The surface this minibinder covered on the Enterobacteriaceae excisionase consisted of the end of a helix, the loop running out of it, and a little of the neighbouring strands and loops. It offered a mix of charged side chains, exposed backbone and hydrophobic spots. All structures and binding effects described here came from computation rather than experiment.

Target sequence: MQEVIQLAPNEWVCESVLITVTGLKPGTILRARKECWMVGREYIHVSPDGNPKPSSECMYNRKAVDAWVASLRNKQPG

Starting binder, 89 residues: SLSRRARRRLERRIRRAERRAERRGLAKVGGYVLSDREGNISNPIDFRYFKSYDSILRRLREMYEYYRERHPNIAEVARDLIEVVEELQ

At the start, a binder loop containing Asp46, Tyr49 and Phe50 lay against the target helix around Lys34 and Glu35. The binder's second helix presented Arg59, Glu62, Met63 and Tyr66 to the target stretch from Arg33 to Arg41, while binder Val29, Val33 and Ile41 touched target Pro54. Each trial mutated the baseline, meaning the best binder up to that point, and was compared with it.

The first trial was R48Q, at a binder loop arginine that sat close to the like charge of target Lys34. Predicted binding was reduced, and the model could not place the variant with confidence. Removing a repulsion might have been expected to help, so the contacts did not explain this result.

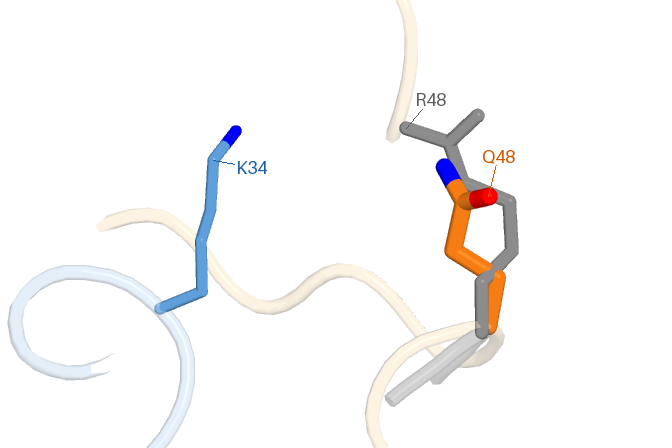
R48Q beside target Lys34, with the old side chain in gray, the new one in orange and target residues in blue, as in all the close-ups. These views use one predicted model apiece and draw its polar contacts as dashes; some don't hold up in repeat predictions, and the text doesn't count them.

Trial 2, E62L, replaced a glutamate in the binder's second helix that rested on target Met38 and formed a salt bridge with target Arg41. Predicted binding improved, and this became the baseline. Leu62 packed against target Cys36, and the interface shifted. Binder Asn43 reached target Val39, binder Tyr49 hydrogen-bonded to target Glu35, and binder Arg59 settled against target Lys34. Meanwhile, binder Val29 left target Pro54, and binder Ile41 left target His45 and Lys53. Exposed salt bridges are often worth little, and the closer fit around the end of the target helix probably outweighed these losses.

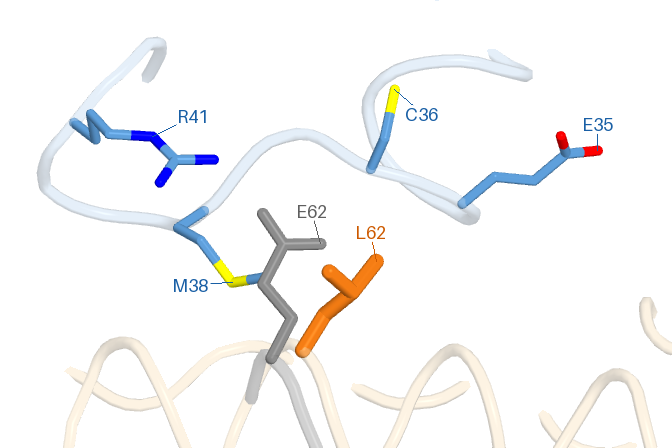
E62L with target Glu35, Cys36, Met38 and Arg41.

In trial 3, I41T changed a binder loop isoleucine that by then only grazed target Val39. The mutation reduced predicted binding. Thr41 had no lasting contact with the target, but so little had been there to lose that the contacts offered no clear reason.

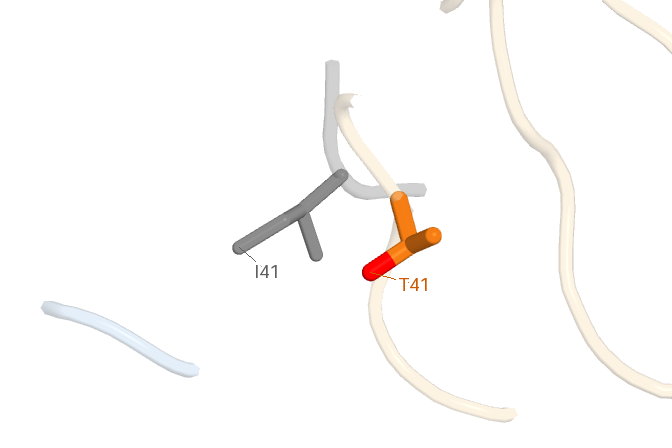
I41T, with the old binder laid onto the new pose and no target residue near enough to draw.

Trial 4 was F50A, which removed a binder loop ring in light contact with target Lys34 and Glu35. Predicted binding fell sharply, and no reliable pose emerged. Such slight contact hardly accounted for the drop, so the phenylalanine may also have supported the shape of its own loop.

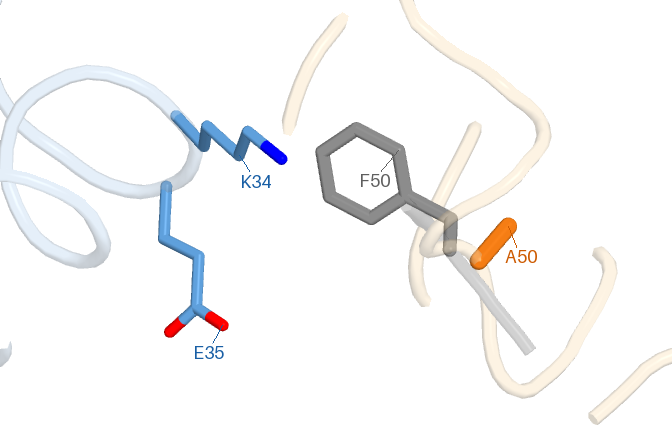
F50A next to target Lys34 and Glu35.

Trial 5 combined S42W/Y49Q/M63L. Binder Ser42 had brushed target Val39 and binder Met63 had brushed target Met38, while binder Tyr49 had packed on target Lys34 and Glu35 and hydrogen-bonded to the latter. Together the mutations reduced predicted binding. Trp42 reached target His45, Lys53 and Pro54, Leu63 packed on target Met38, and binder Tyr66 gained a hydrogen bond to the backbone of target Val39. However, Gln49 kept only target Lys34, the salt bridge from binder Asp46 to that lysine disappeared, and binder Arg59 left target Met38. The new contacts apparently did not make up for a looser hold on the target helix.

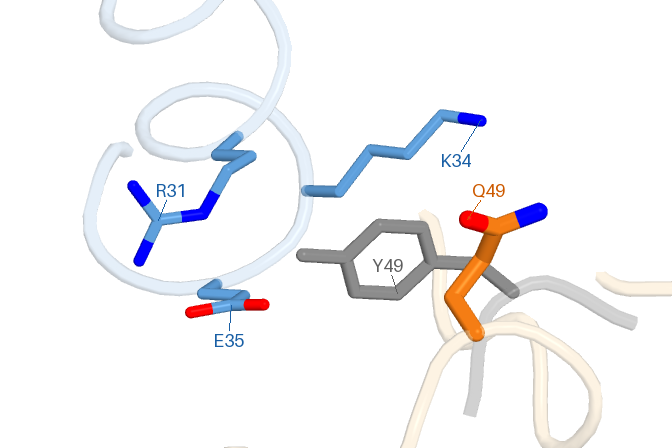
Y49Q, one of the trial's mutations, with target Arg31, Lys34 and Glu35.

Trial 6 tested Y49L, exchanging the binder tyrosine that lay on target Lys34 and Glu35 for an aliphatic side chain. The result was a large reduction in predicted binding, with no dependable placement on the target. Leucine has neither a flat ring nor a hydrogen-bond donor in its side chain, which suggested that hydrophobicity alone was not enough here.

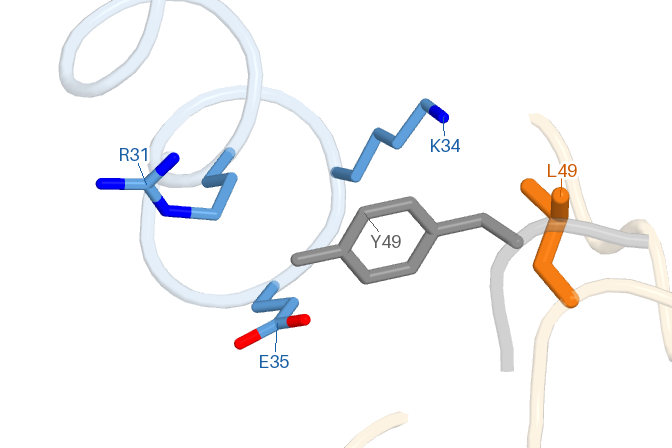
Y49L with target Arg31, Lys34 and Glu35.

Next came R59K in trial 7. Binder Arg59 hydrogen-bonded to the backbone of target Arg33, Lys34, Glu35 and Trp37, and packed against target Lys34, Glu35 and Met38. Although the charge was conserved, predicted binding was greatly reduced and the pose became uncertain. The end of a helix exposes carbonyl oxygens, and arginine's broad guanidinium group can reach several at once. Lysine's single amino group probably could not span them.

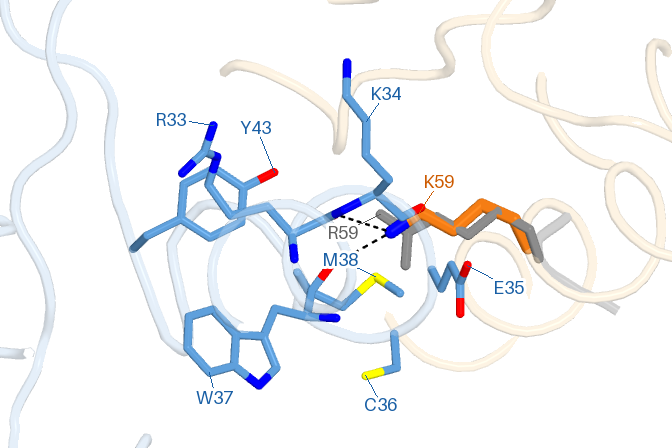
R59K with target Arg33 through Met38 and target Tyr43.

Trial 8, D46E/R59K/L62M, altered the binder's salt bridge to target Lys34, its backbone-binding arginine and its leucine on target Cys36. Predicted binding dropped steeply, leaving no trustworthy pose. R59K had done as much alone, so little could be learned about the other two mutations, except that they did not rescue it.

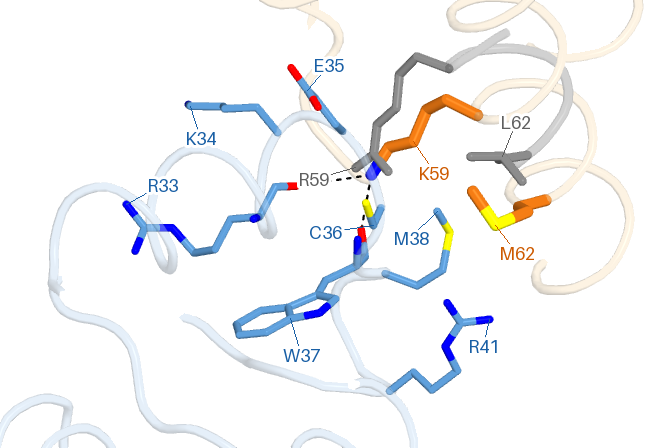
R59K and L62M with target Arg33 through Met38 and target Arg41.

For trial 9, Y66H put a smaller ring in place of the binder tyrosine that lay against target Met38 and Arg41. This reduced predicted binding. His66 kept both partners and binder Leu62 picked up target Met38, but binder Arg59 lost its packing on target Lys34. The smaller, more polar ring may have covered the methionine and arginine less well.

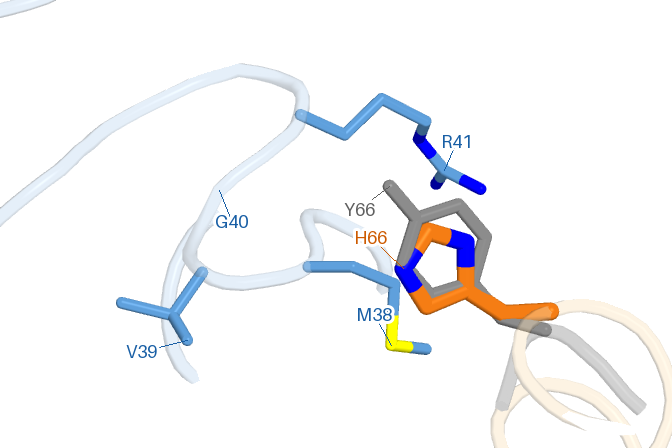
Y66H with target Met38, Val39, Gly40 and Arg41.

Trial 10 was D46N/F50Y/Y66K. Binder Asp46 had paired with target Lys34, binder Phe50 had lightly touched target Lys34 and Glu35, and binder Tyr66 had packed on target Met38 and Arg41. Predicted binding was much reduced, and the model found no convincing arrangement. Neutralizing the aspartate and putting a positive charge near target Arg41 were both plausible causes, but no mutation could be singled out.

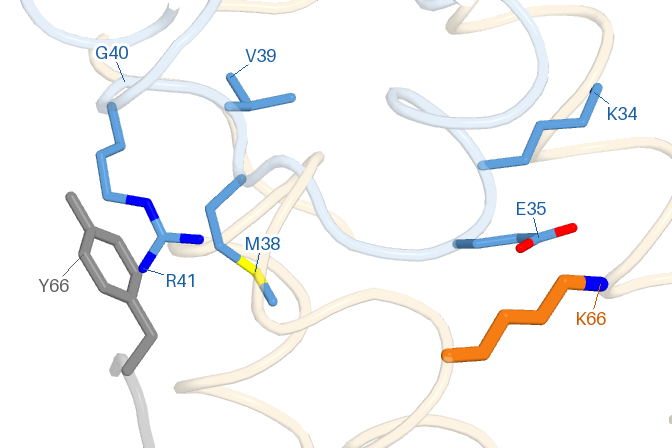
Y66K with target Lys34, Glu35 and Met38 through Arg41, the variant laid onto the earlier design's pose.

Trial 11 took Y49Q by itself, again removing the binder ring that packed on target Lys34 and Glu35. Predicted binding suffered a large reduction, with no well-defined pose. Glutamine can donate hydrogen bonds, so the missing aromatic surface was the likelier problem. The milder loss in trial 5 suggested that S42W, M63L or both had partly cushioned this mutation.

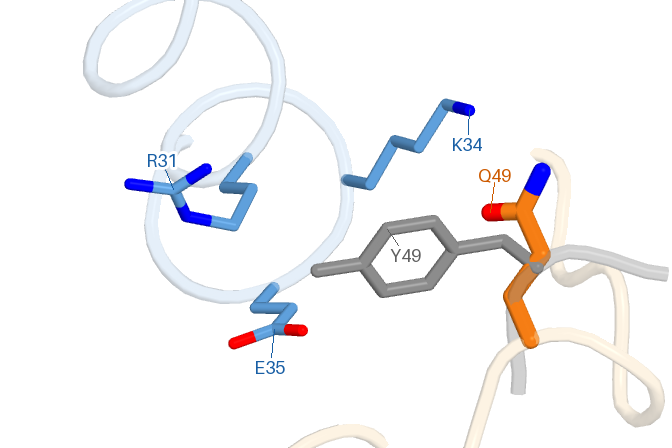
Y49Q with target Arg31, Lys34 and Glu35.

Trial 12 made the binder loop mutations N43Y/P44Y/Y49E. Binder Asn43 had packed on target Met38 and Val39, with hydrogen bonds to the Val39 backbone and to target Tyr43. Binder Pro44 had skimmed target Val39 and Tyr43, and binder Tyr49 had held target Lys34 and Glu35. The combination greatly reduced predicted binding and could not be positioned reliably. Losing the ring at 49 and bringing an acid near target Glu35 may have been enough, though the new tyrosines could also have crowded the loop.

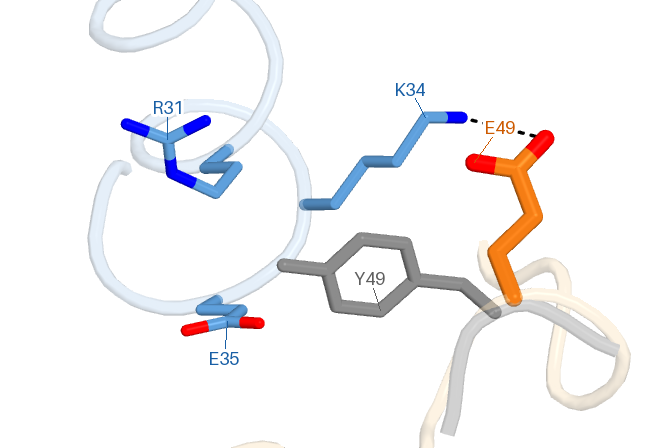
Y49E with target Arg31, Lys34 and Glu35.

In trial 13, N43T changed only the binder asparagine that contacted target Met38, Val39 and Tyr43. Predicted binding was improved, and the mutation was carried forward. Thr43 kept the packing on target Met38 and Val39 and the hydrogen bond to the Val39 backbone, while giving up the one to target Tyr43. Binder Pro44 now packed on target Pro54, although binder Arg59 left target Met38. A compact, branched side chain with both a hydroxyl and a methyl probably suited this spot, where exposed backbone lay between hydrophobic side chains.

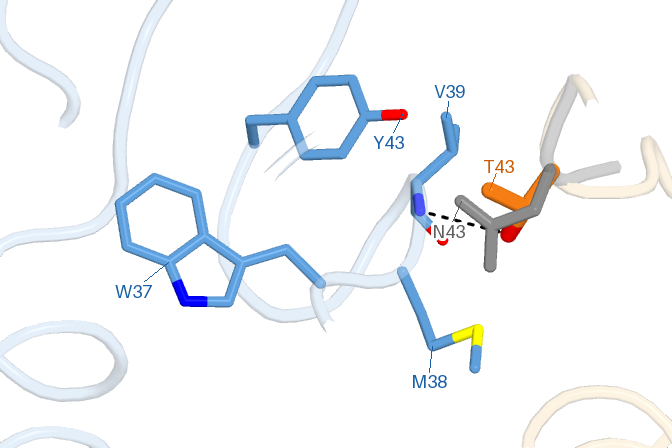
N43T with target Trp37, Met38, Val39 and Tyr43.

Trial 14, Y49W, enlarged the binder ring that packed on target Lys34 and Glu35 and hydrogen-bonded to the glutamate. Predicted binding was reduced. Trp49 touched only target Lys34, and the salt bridge from binder Asp46 was lost. Binder Arg59 regained target Met38 but dropped its hydrogen bond to the backbone of target Glu35. In this setting, the larger ring seemed to seat poorly and disturb its neighbours.

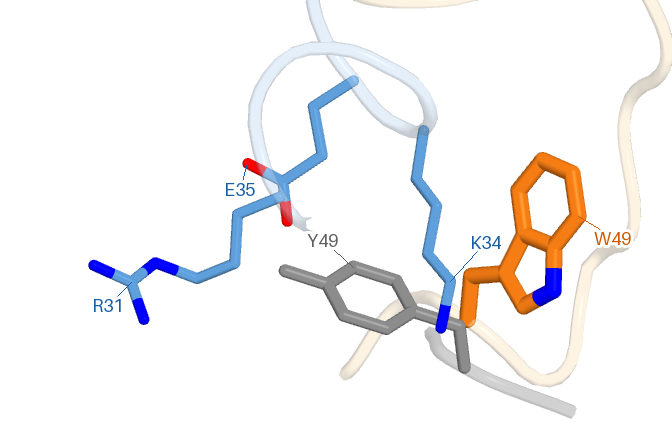
Y49W with target Arg31, Lys34 and Glu35.

With R59Q, trial 15 replaced the binder arginine that bonded to the backbone of target Arg33, Lys34, Glu35 and Trp37. A large loss of predicted binding followed, and no credible pose remained. Glutamine is shorter and neutral. Taken with the lysine result, this suggested that the site needed arginine's particular combination of reach, charge and hydrogen-bond donors.

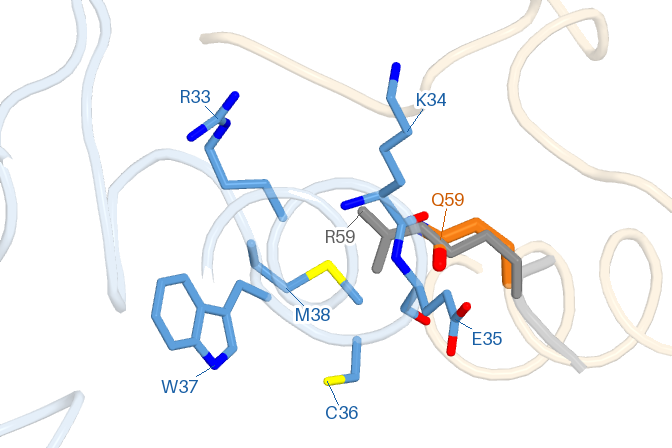
R59Q with target Arg33 through Met38, the variant laid onto the earlier design's pose.

Trial 16 was Y32N/I41T/Y49W. Binder loop residues Tyr32 and Ile41 had no persistent target contact, while binder Tyr49 still lay on target Lys34 and Glu35. This set improved predicted binding and became the baseline. Asn32 and Thr41 stayed clear of the target, but Trp49 now spread over target Leu30, Arg31, Lys34 and Glu35 and hydrogen-bonded to Glu35. Binder Leu62 lost its packing on target Cys36. Y49W alone had reduced predicted binding, as had I41T on an earlier baseline, and Y32N was never tried alone, so the gain belonged to the combination. One or both of the non-contacting mutations may have let the loop present the indole differently.

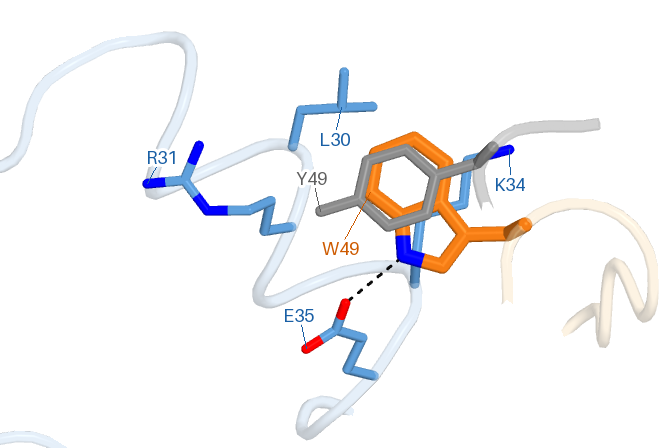
Y49W, part of the combined mutation, with target Leu30, Arg31, Lys34 and Glu35.

Trial 17 made R59Q/L62Y/Y66K along the binder's second helix. Arg59 had bonded to the backbone of target Arg33, Lys34 and Trp37, Leu62 had grazed target Glu35, Cys36 and Met38, and Tyr66 had packed on target Met38 and Arg41. Predicted binding was heavily reduced, and the complex could not be modelled with confidence. The earlier R59Q result made the missing arginine a likely cause, leaving the effects of the other mutations unresolved.

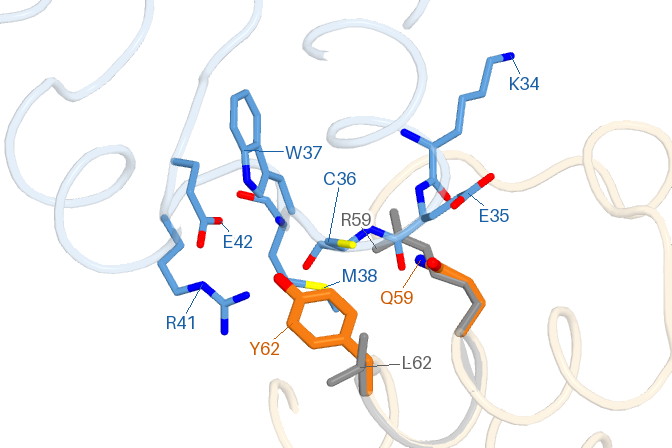
R59Q and L62Y with target Lys34 through Met38, Arg41 and Glu42, the variant laid onto the earlier design's pose.

Trial 18, P44Y, replaced the binder loop proline that packed on target Val39 and Pro54. Predicted binding came out reduced. Tyr44 made no stable target contact, and binder Thr43 slipped off target Met38, although binder Arg59 gained contact with it. Proline's small, rigid ring had probably both fitted the space and held its neighbour in position.

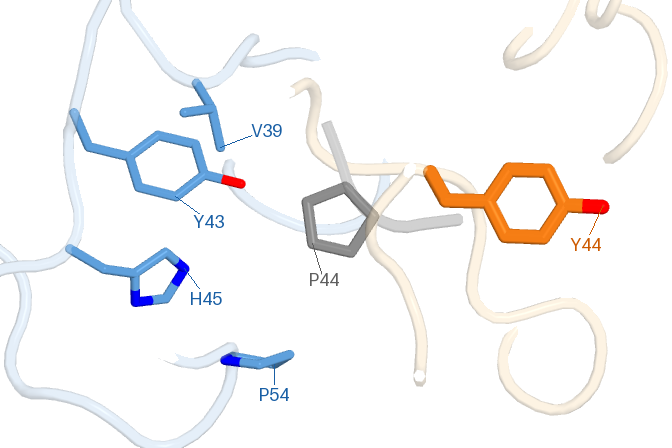
P44Y with target Val39, Tyr43, His45 and Pro54.

The best design overall was the one from trial 16, carrying Y32N/I41T/N43T/Y49W/E62L. Its predicted binding was greatly improved over the start, and its interface was modelled with confidence.

Final binder: SLSRRARRRLERRIRRAERRAERRGLAKVGGNVLSDREGNTSTPIDFRWFKSYDSILRRLRLMYEYYRERHPNIAEVARDLIEVVEELQ

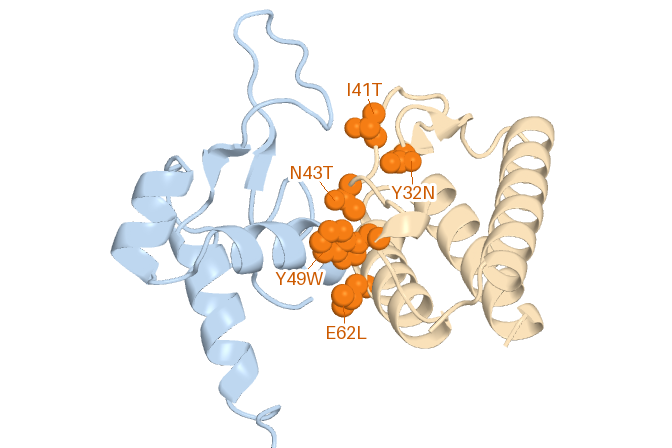
The whole final complex, with the target in pale blue, the binder in pale orange and side chains that differ from the start as orange spheres.

The predictions favored a binder that gripped the end of the target helix and the loop after it. Binder position 59 needed arginine to engage the backbone of target Arg33, Lys34 and Trp37, and neither lysine nor glutamine could stand in. Position 49 needed an aromatic ring able to hydrogen-bond to target Glu35: tyrosine, or tryptophan when accompanied by Y32N/I41T. Beside it, binder Phe50 was worth keeping, and binder Asp46 supplied a salt bridge to target Lys34, though it was never tested alone.

Around target Met38, Val39, Arg41 and Pro54, the predictions favored a small hydrogen-bonding threonine at binder position 43, proline at 44 and tyrosine at 66, with binder Met63 adding packing on target Met38. Leucine was preferred to glutamate at 62, even at the cost of a salt bridge. The changes to avoid were replacing Arg59, removing the rings at 49 or 50, putting tyrosine at 44 or histidine at 66, and swapping Arg48 for glutamine merely because it sat near a like charge.